Biochemist: The target is an ABM domain-containing protein from Aspergillus, possibly just one domain of it: MAEIHLIATLRPAPGKAAEVHPSHFLPRFALRRSLFTDLQLRQILCETAENVEQLEPSCLTFLLTECRRPDDTIEFKVIERWASQEALEQHQHKSWLRTMYTAFDERDLLAGPEEIEMLKVISGFTTR

The starting minibinder is: MLTLSDYSHLAEQALINGDREGFLRIRREFLERAAQLPDTASTRDARELMAFQYEFFLEEMAQ

Predicted complex (target, then binder):
């Protein structure tokens, strides 16, 4: 069976002031909300990584990583290796993964859609 | 049962709404729930976020 390799990229949304209540401390909250969005997205992704580790033995690699871009924004990249296409498809139908995507949408955590890059391994190794 | 990320979201909503008592209740429940969980990357991240939210609460909403 052919292993599946992919990278998912998730970009945290910038903060929003649209939910400001006029009588509260919201101007300073809006300035800090972009930091909270980064941390909320990271937190949910950490929870997902732990679920995959505990519940999906056919996932061979699941690395949540962070990189800082030149414009000082961050991206999360999830480096994934699955034992088969069937394993990946079973993952995509997990209810807790659907819950994760619902939270991204309802809480406005992403700057744009998640990007998924399917990879063909040409050479190399994962573990010695 | 609520996840730690659910508590983070509820805490944010309390901050947006100026709900001081709600924020403190949500934080208390978060700490009780987090204490029941193993010390993992997600639990540590959740505690870090709640600490940031609490610092914001103290700066902006407490007397």

Structural biologist: Every structure and binding effect we discuss is predicted by computation, not measured in a laboratory.

Biochemist: Binder Glu59, in helix 3, forms a salt bridge with target Arg32. What is the expected outcome of p.Glu59Pro?

Structural biologist: Probably diminished binding, so the starting design remains the parent. The mutant cannot be placed reliably on the target. Proline removes the charge and lacks the backbone NH that a helix needs, and either could be responsible.

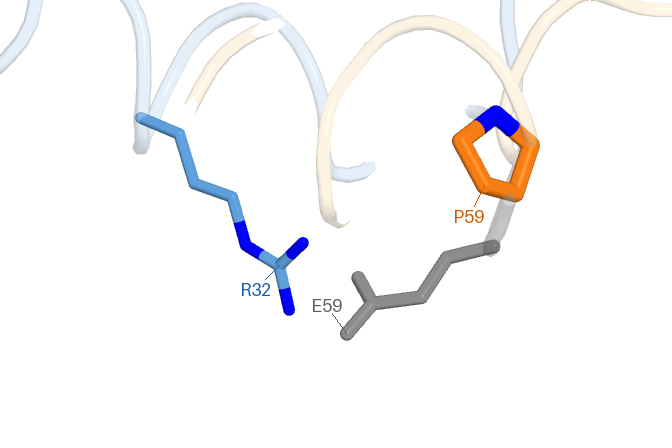
The p.Glu59Pro change near target Arg32, with the old side chain gray, the new one orange and target residues blue. In every panel, a dashed line is a polar contact in that particular model; a bond that most other predictions lack is treated as absent in the text.

Biochemist: Gln53, also in binder helix 3, rests against target Phe36. Would you expect p.Gln53Leu to help engagement?

Structural biologist: No, predicted engagement is about the same, and Gln53 stays. Leucine also meets target Phe36, but binder Leu49 loses its contact with that ring, so one hydrophobic contact may simply replace another.

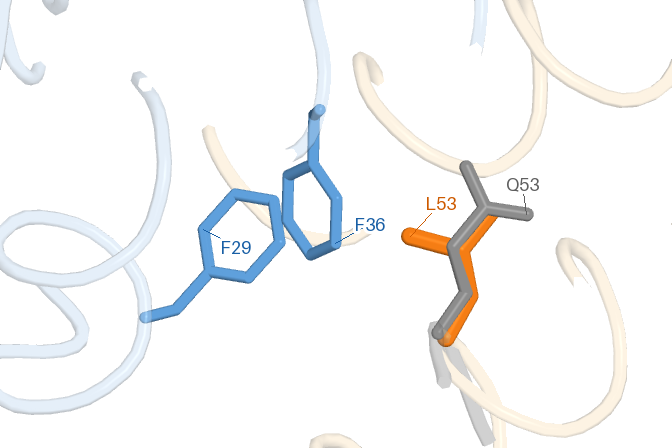
The p.Gln53Leu change with target Phe29 and Phe36.

Biochemist: Ser5, in binder helix 1, touches target Gln43 and hydrogen-bonds to Glu47 and Arg107. Binder Phe56, in helix 3, lies against target Arg28, Phe29 and Arg32. With p.Ser5Glu and p.Phe56His together, does the binder become less sticky?

Structural biologist: Yes, far less in the prediction, and both are dropped. No dependable binding arrangement emerges. Glutamate could repel target Glu47, and histidine offers less hydrophobic surface than phenylalanine, but their effects cannot be separated.

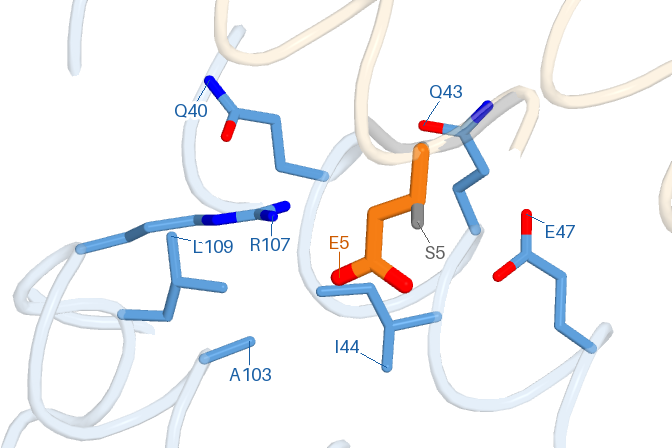
The p.Ser5Glu change, overlaid on the parent's pose, with target Gln43, Ile44, Glu47 and Arg107 among the residues shown.

Biochemist: Leu15, in binder helix 1, contacts target Phe29. What outcome is expected from p.Leu15Phe?

Structural biologist: Probably unchanged binding, so the parent keeps leucine. The new ring finds no lasting partner on the target, which suggests that the original contact contributes little.

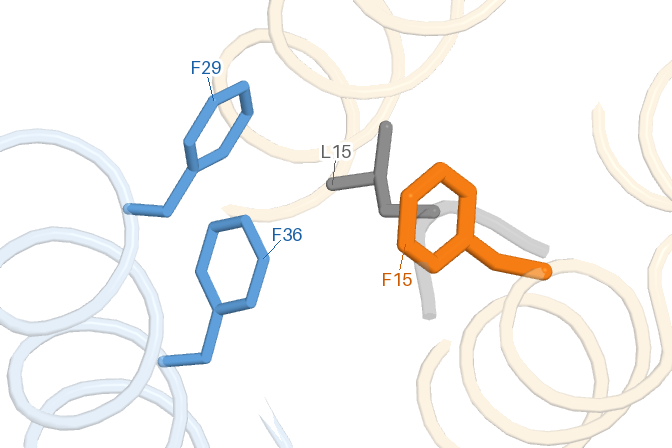
The p.Leu15Phe change with target Phe29 and Phe36.

Biochemist: Glu12, in binder helix 1, makes a salt bridge to target Arg33 and a hydrogen bond to Gln40. Binder Met61, in helix 3, has no consistent target contact. Should p.Glu12Ile with p.Met61Ile help?

Structural biologist: Yes, the pair is predicted to help, and this mutant becomes the parent. Ile12 nestles against target Phe29, Phe36 and Gln40, while Ile61 still has no regular partner. Covering aromatic rings may be worth more than the lost polar bonds, though neither change appears alone to settle the credit.

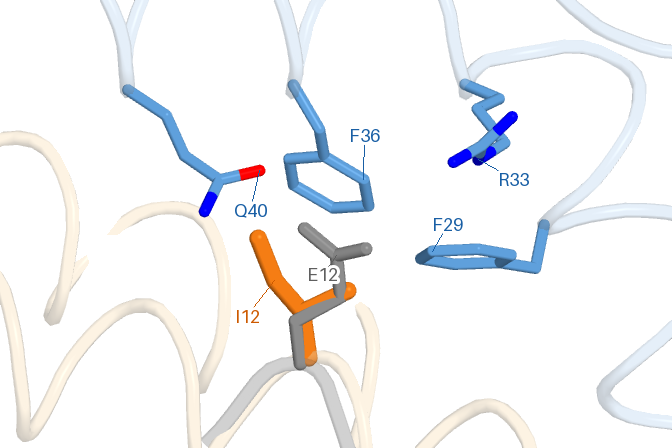
The p.Glu12Ile change with target Phe29, Arg33, Phe36 and Gln40.

Biochemist: In binder helix 3, Ser42 sits against target Cys46 and Glu50, and Phe56 now meets target Phe29, Arg32 and Phe36. Do p.Ser42Asn and p.Phe56Gly make it less sticky?

Structural biologist: Yes, less sticky as modelled, and neither is kept. Asn42 retains both neighbors and hydrogen-bonds to target Glu50, but Gly56 loses hold of the target. Binder Thr40, Ala46 and Leu49 each shed a contact too. Losing the ring is a plausible cause, although asparagine may share the blame.

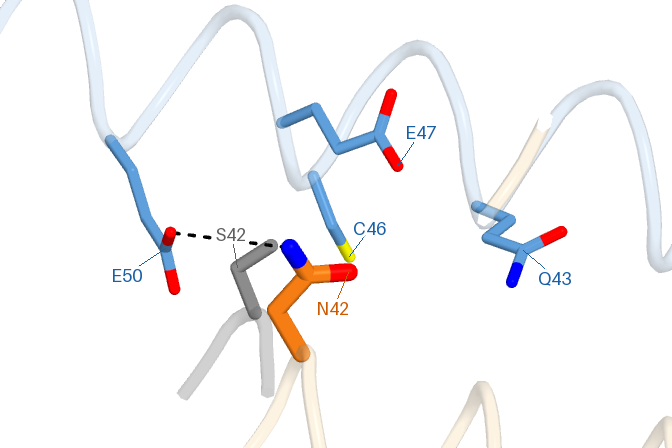
The p.Ser42Asn change with target Gln43, Cys46, Glu47 and Glu50.

Biochemist: Ala46, in binder helix 3, lies against target Gln43. What is the expected effect of p.Ala46Ile?

Structural biologist: Probably greatly diminished binding, so alanine stays. The prediction no longer settles on a credible complex. The helix seems to approach the target too closely here to accommodate a bulky, branched side chain.

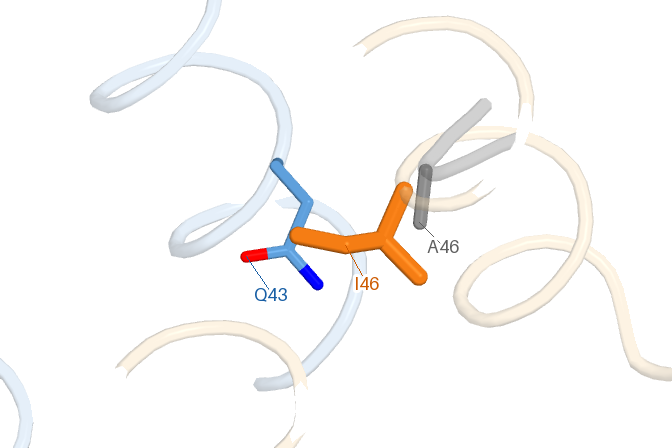
The p.Ala46Ile change beside target Gln43.

Biochemist: Ile16, in binder helix 1, touches target Phe29. Would you expect p.Ile16Glu to aid engagement?

Structural biologist: Yes, it should, and it joins the parent. Glu16 still reaches target Phe29 and adds a salt bridge to Arg33, while binder Gln63 picks up target Arg28. The likely benefit is giving Arg33 an acidic partner again, now that binder position 12 is hydrophobic.

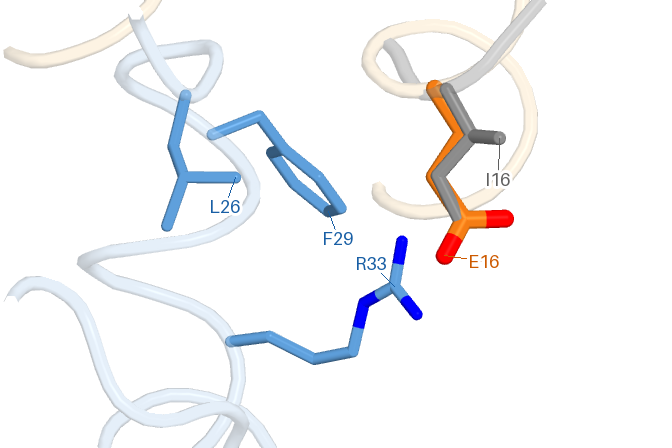
The p.Ile16Glu change with target Leu26, Phe29 and Arg33.

Biochemist: Leu49, in binder helix 3, contacts target Leu39 and Gln40. Is p.Leu49Val less sticky?

Structural biologist: No, it is predicted to be stickier, and valine is carried forward. It meets target Leu39 and Gln43. Meanwhile, binder Ile12 and Leu15 lose target Phe29, and binder Phe56 loses target Arg28. A shorter side chain may seat the helix more comfortably, but the contacts do not clearly explain the gain.

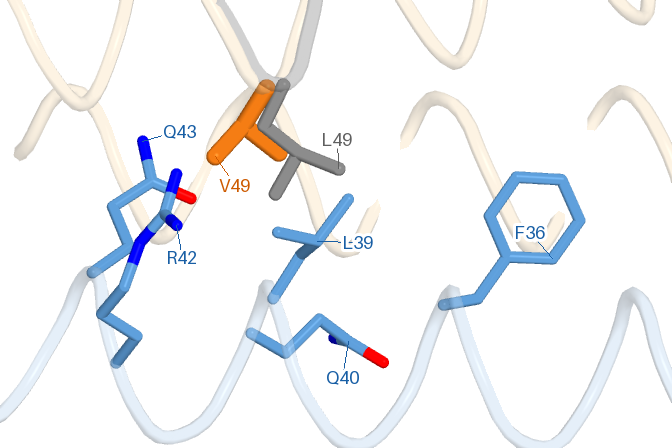
The p.Leu49Val change with target Phe36, Leu39, Gln40, Arg42 and Gln43.

Biochemist: Binder Phe56 now rests on target Arg32 and Phe36. What outcome do you expect for p.Phe56Ile?

Structural biologist: Probably weaker binding, so phenylalanine remains. Isoleucine touches the same two residues, but a broad, flat ring presumably covers them better. That would also fit the setbacks with histidine and glycine here, although each came with a second change.

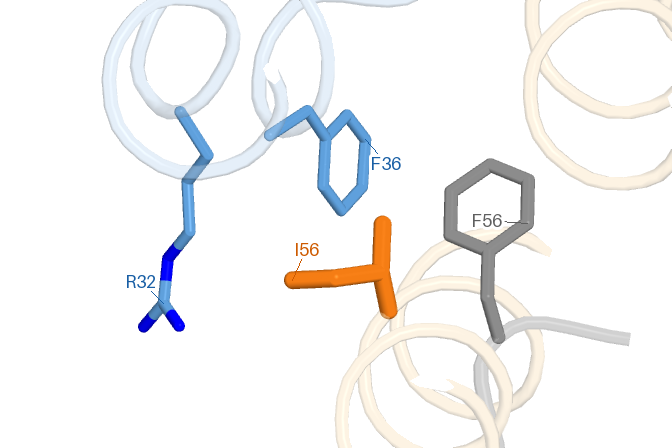
The p.Phe56Ile change with target Arg32 and Phe36.

Biochemist: Binder Ser5 touches target Gln43 and hydrogen-bonds to Glu47 through both backbone and side chain. Would p.Ser5Pro help the binder engage?

Structural biologist: No, it should hinder engagement, and serine stays. Proline lies against target Gln43, Ile44 and Glu47, and binder Ser42 also gains contact with that glutamate. But proline has neither a hydroxyl nor a backbone NH, and the added packing apparently cannot replace their hydrogen bonds.

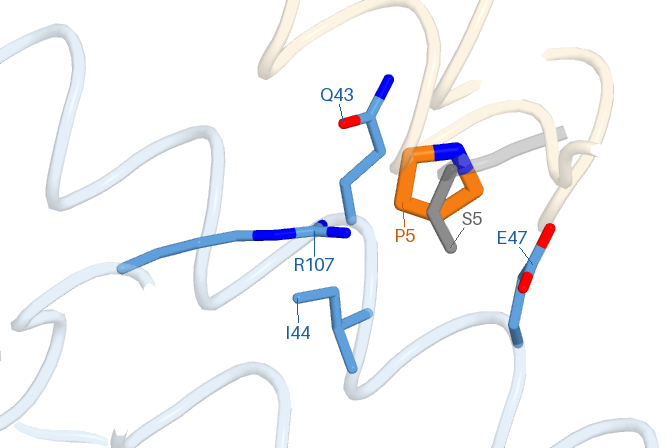
The p.Ser5Pro change with target Gln43, Ile44, Glu47 and Arg107.

Biochemist: Leu4, in binder helix 1, only grazes target Gln43 and Glu47. Does p.Leu4Lys reduce stickiness?

Structural biologist: Yes, according to the prediction, so it is set aside. Lysine leans on target Glu47 without forming a salt bridge. Binder Ser5 gains a backbone hydrogen bond to target Arg107, while binder Ala46 loses target Gln43. The cause is unclear, but a nearby opposite charge evidently guarantees nothing.

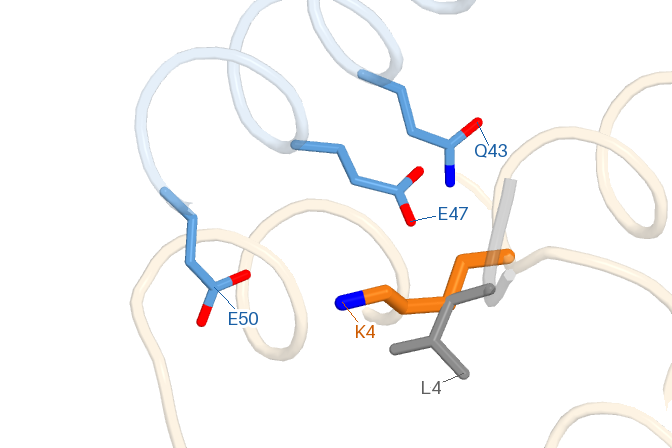
The p.Leu4Lys change with target Gln43, Glu47 and Glu50.

Biochemist: His9, in binder helix 1, lies against target Arg107. What is the expected result of p.His9Tyr?

Structural biologist: Probably improved binding, and this mutant becomes the parent. Tyrosine keeps that contact, and binder Ser5 gains a backbone hydrogen bond to target Gln40. Binder Ile12 and Leu15 regain target Phe29, though Ile12 loses Gln40. The larger ring may suit arginine, or the benefit may come from those neighboring adjustments.

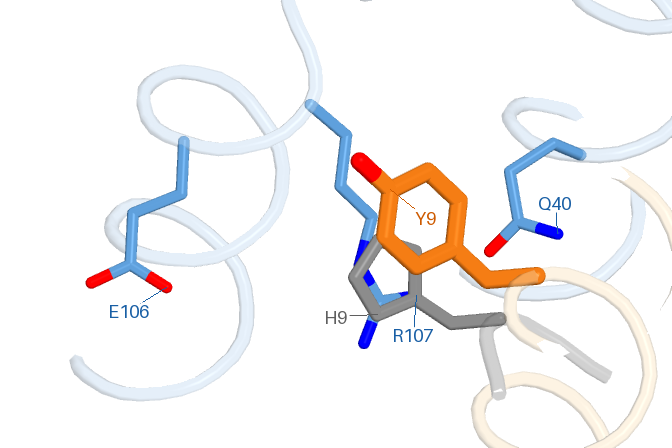
The p.His9Tyr change with target Gln40, Glu106 and Arg107.

Biochemist: Binder Ala46 contacts target Gln43, and binder Gln53 contacts target Phe36. Would you expect p.Ala46Gly with p.Gln53Ile to help?

Structural biologist: Yes, they should help, and both enter the parent. Gly46 only brushes target Gln43, Ile53 rests on target Phe36, and the binder shifts position. Its Leu4 gains a backbone hydrogen bond to target Glu47, its Ser5 reaches Ile44, and its Ile12 recovers Gln40. The Ser5 bond to target Gln40 disappears, as do the Ile12 and Leu15 contacts with target Phe29. Glycine may make room while isoleucine covers the ring, but neither can be credited alone.

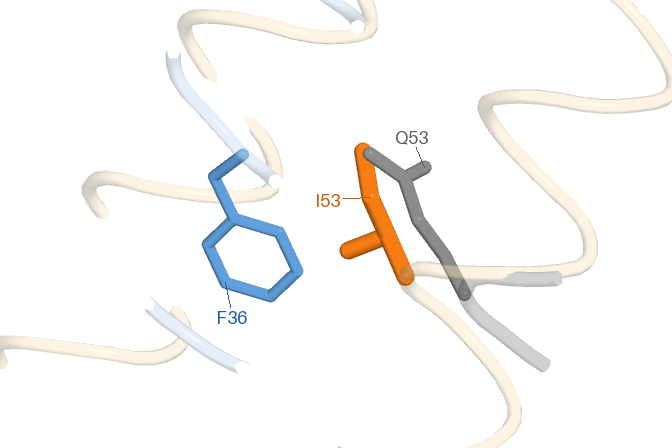
The p.Gln53Ile change beside target Phe36.

Biochemist: Binder Tyr9 still lies against target Arg107. Does reverting it with p.Tyr9His make the binder less sticky?

Structural biologist: No, it is predicted to be about equally sticky, and the parent keeps tyrosine. Histidine touches the same arginine. Tyrosine's earlier advantage may therefore depend on the surrounding residues or on how the binder sat before the shift.

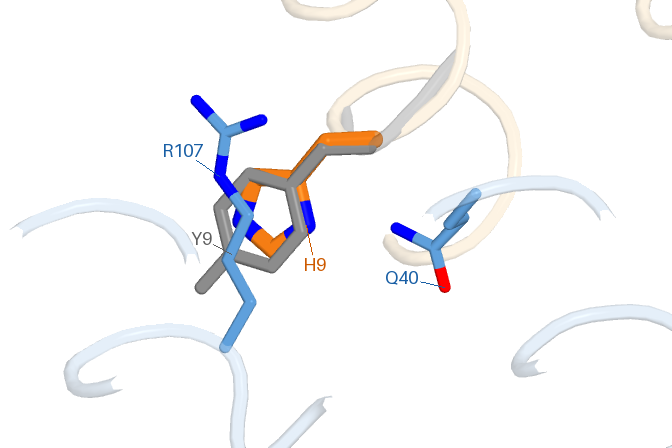
The p.Tyr9His change with target Gln40 and Arg107.

Biochemist: In binder helix 1, the Leu4 backbone hydrogen-bonds to target Gln43 and Glu47, and Asp6 forms a salt bridge with target Arg107. What do you expect from p.Leu4Ala with p.Asp6Gln?

Structural biologist: Probably much weaker binding, so both are rejected. Ala4 keeps only the bond to target Glu47, and Gln6 hardly reaches Arg107. Binder Ser5 loses target Ile44, and binder Ser42 loses its packing against target Cys46 and Glu50. New backbone bonds from those serines and a contact from binder Leu15 to target Phe29 apparently do not compensate. The missing salt bridge is a reasonable suspect, but replacing Leu4 may also matter, as the lysine mutant suggests.

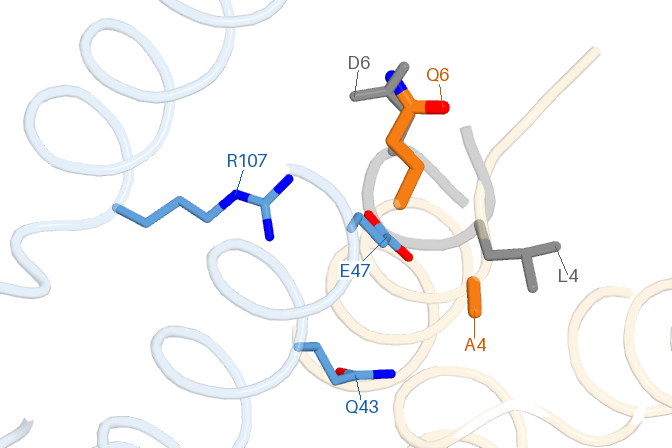
The p.Leu4Ala and p.Asp6Gln changes with target Gln43, Glu47 and Arg107.

Biochemist: Which design comes out best overall?

Structural biologist: The current parent, carrying p.His9Tyr, p.Glu12Ile, p.Ile16Glu, p.Ala46Gly, p.Leu49Val, p.Gln53Ile and p.Met61Ile. It is predicted to bind far better than the starting design, with a confidently modelled interface. Its sequence is: MLTLSDYSYLAIQALENGDREGFLRIRREFLERAAQLPDTASTRDGREVMAFIYEFFLEEIAQ

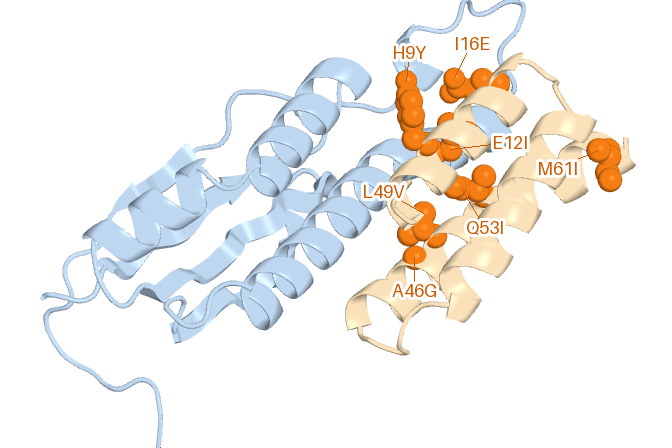
The whole final complex, with the target pale blue, the binder pale orange and side chains that differ from the start as orange spheres.

Biochemist: So what does this target want from a binder?

Structural biologist: The predictions favor hydrophobic cover for the target's helical patch of Phe29, Leu35, Phe36 and Leu39, supplied by binder Ile12, Leu15, Val49, Phe52, Ile53 and Phe56. Position 56 does best with phenylalanine, position 49 prefers valine to leucine, and position 46 appears to need a tiny residue.

Around that patch, they favor acids facing the target's arginines: binder Asp6 for Arg107, Glu16 for Arg33, Asp45 and Glu48 for Arg42, and Glu59 for Arg32. Of these, only Glu16 has a benefit shown by a single change uncomplicated by proline. Binder Leu4, Ser5 and Ser8 supply hydrogen bonds around target Gln43 and Glu47, binder Thr40 bonds to target Glu50, and either tyrosine or histidine at binder position 9 can rest on target Arg107.

On the binder, the predictions argue against bulk at position 46, proline at 5 or 59, lysine at 4, and giving up the phenylalanine at 56.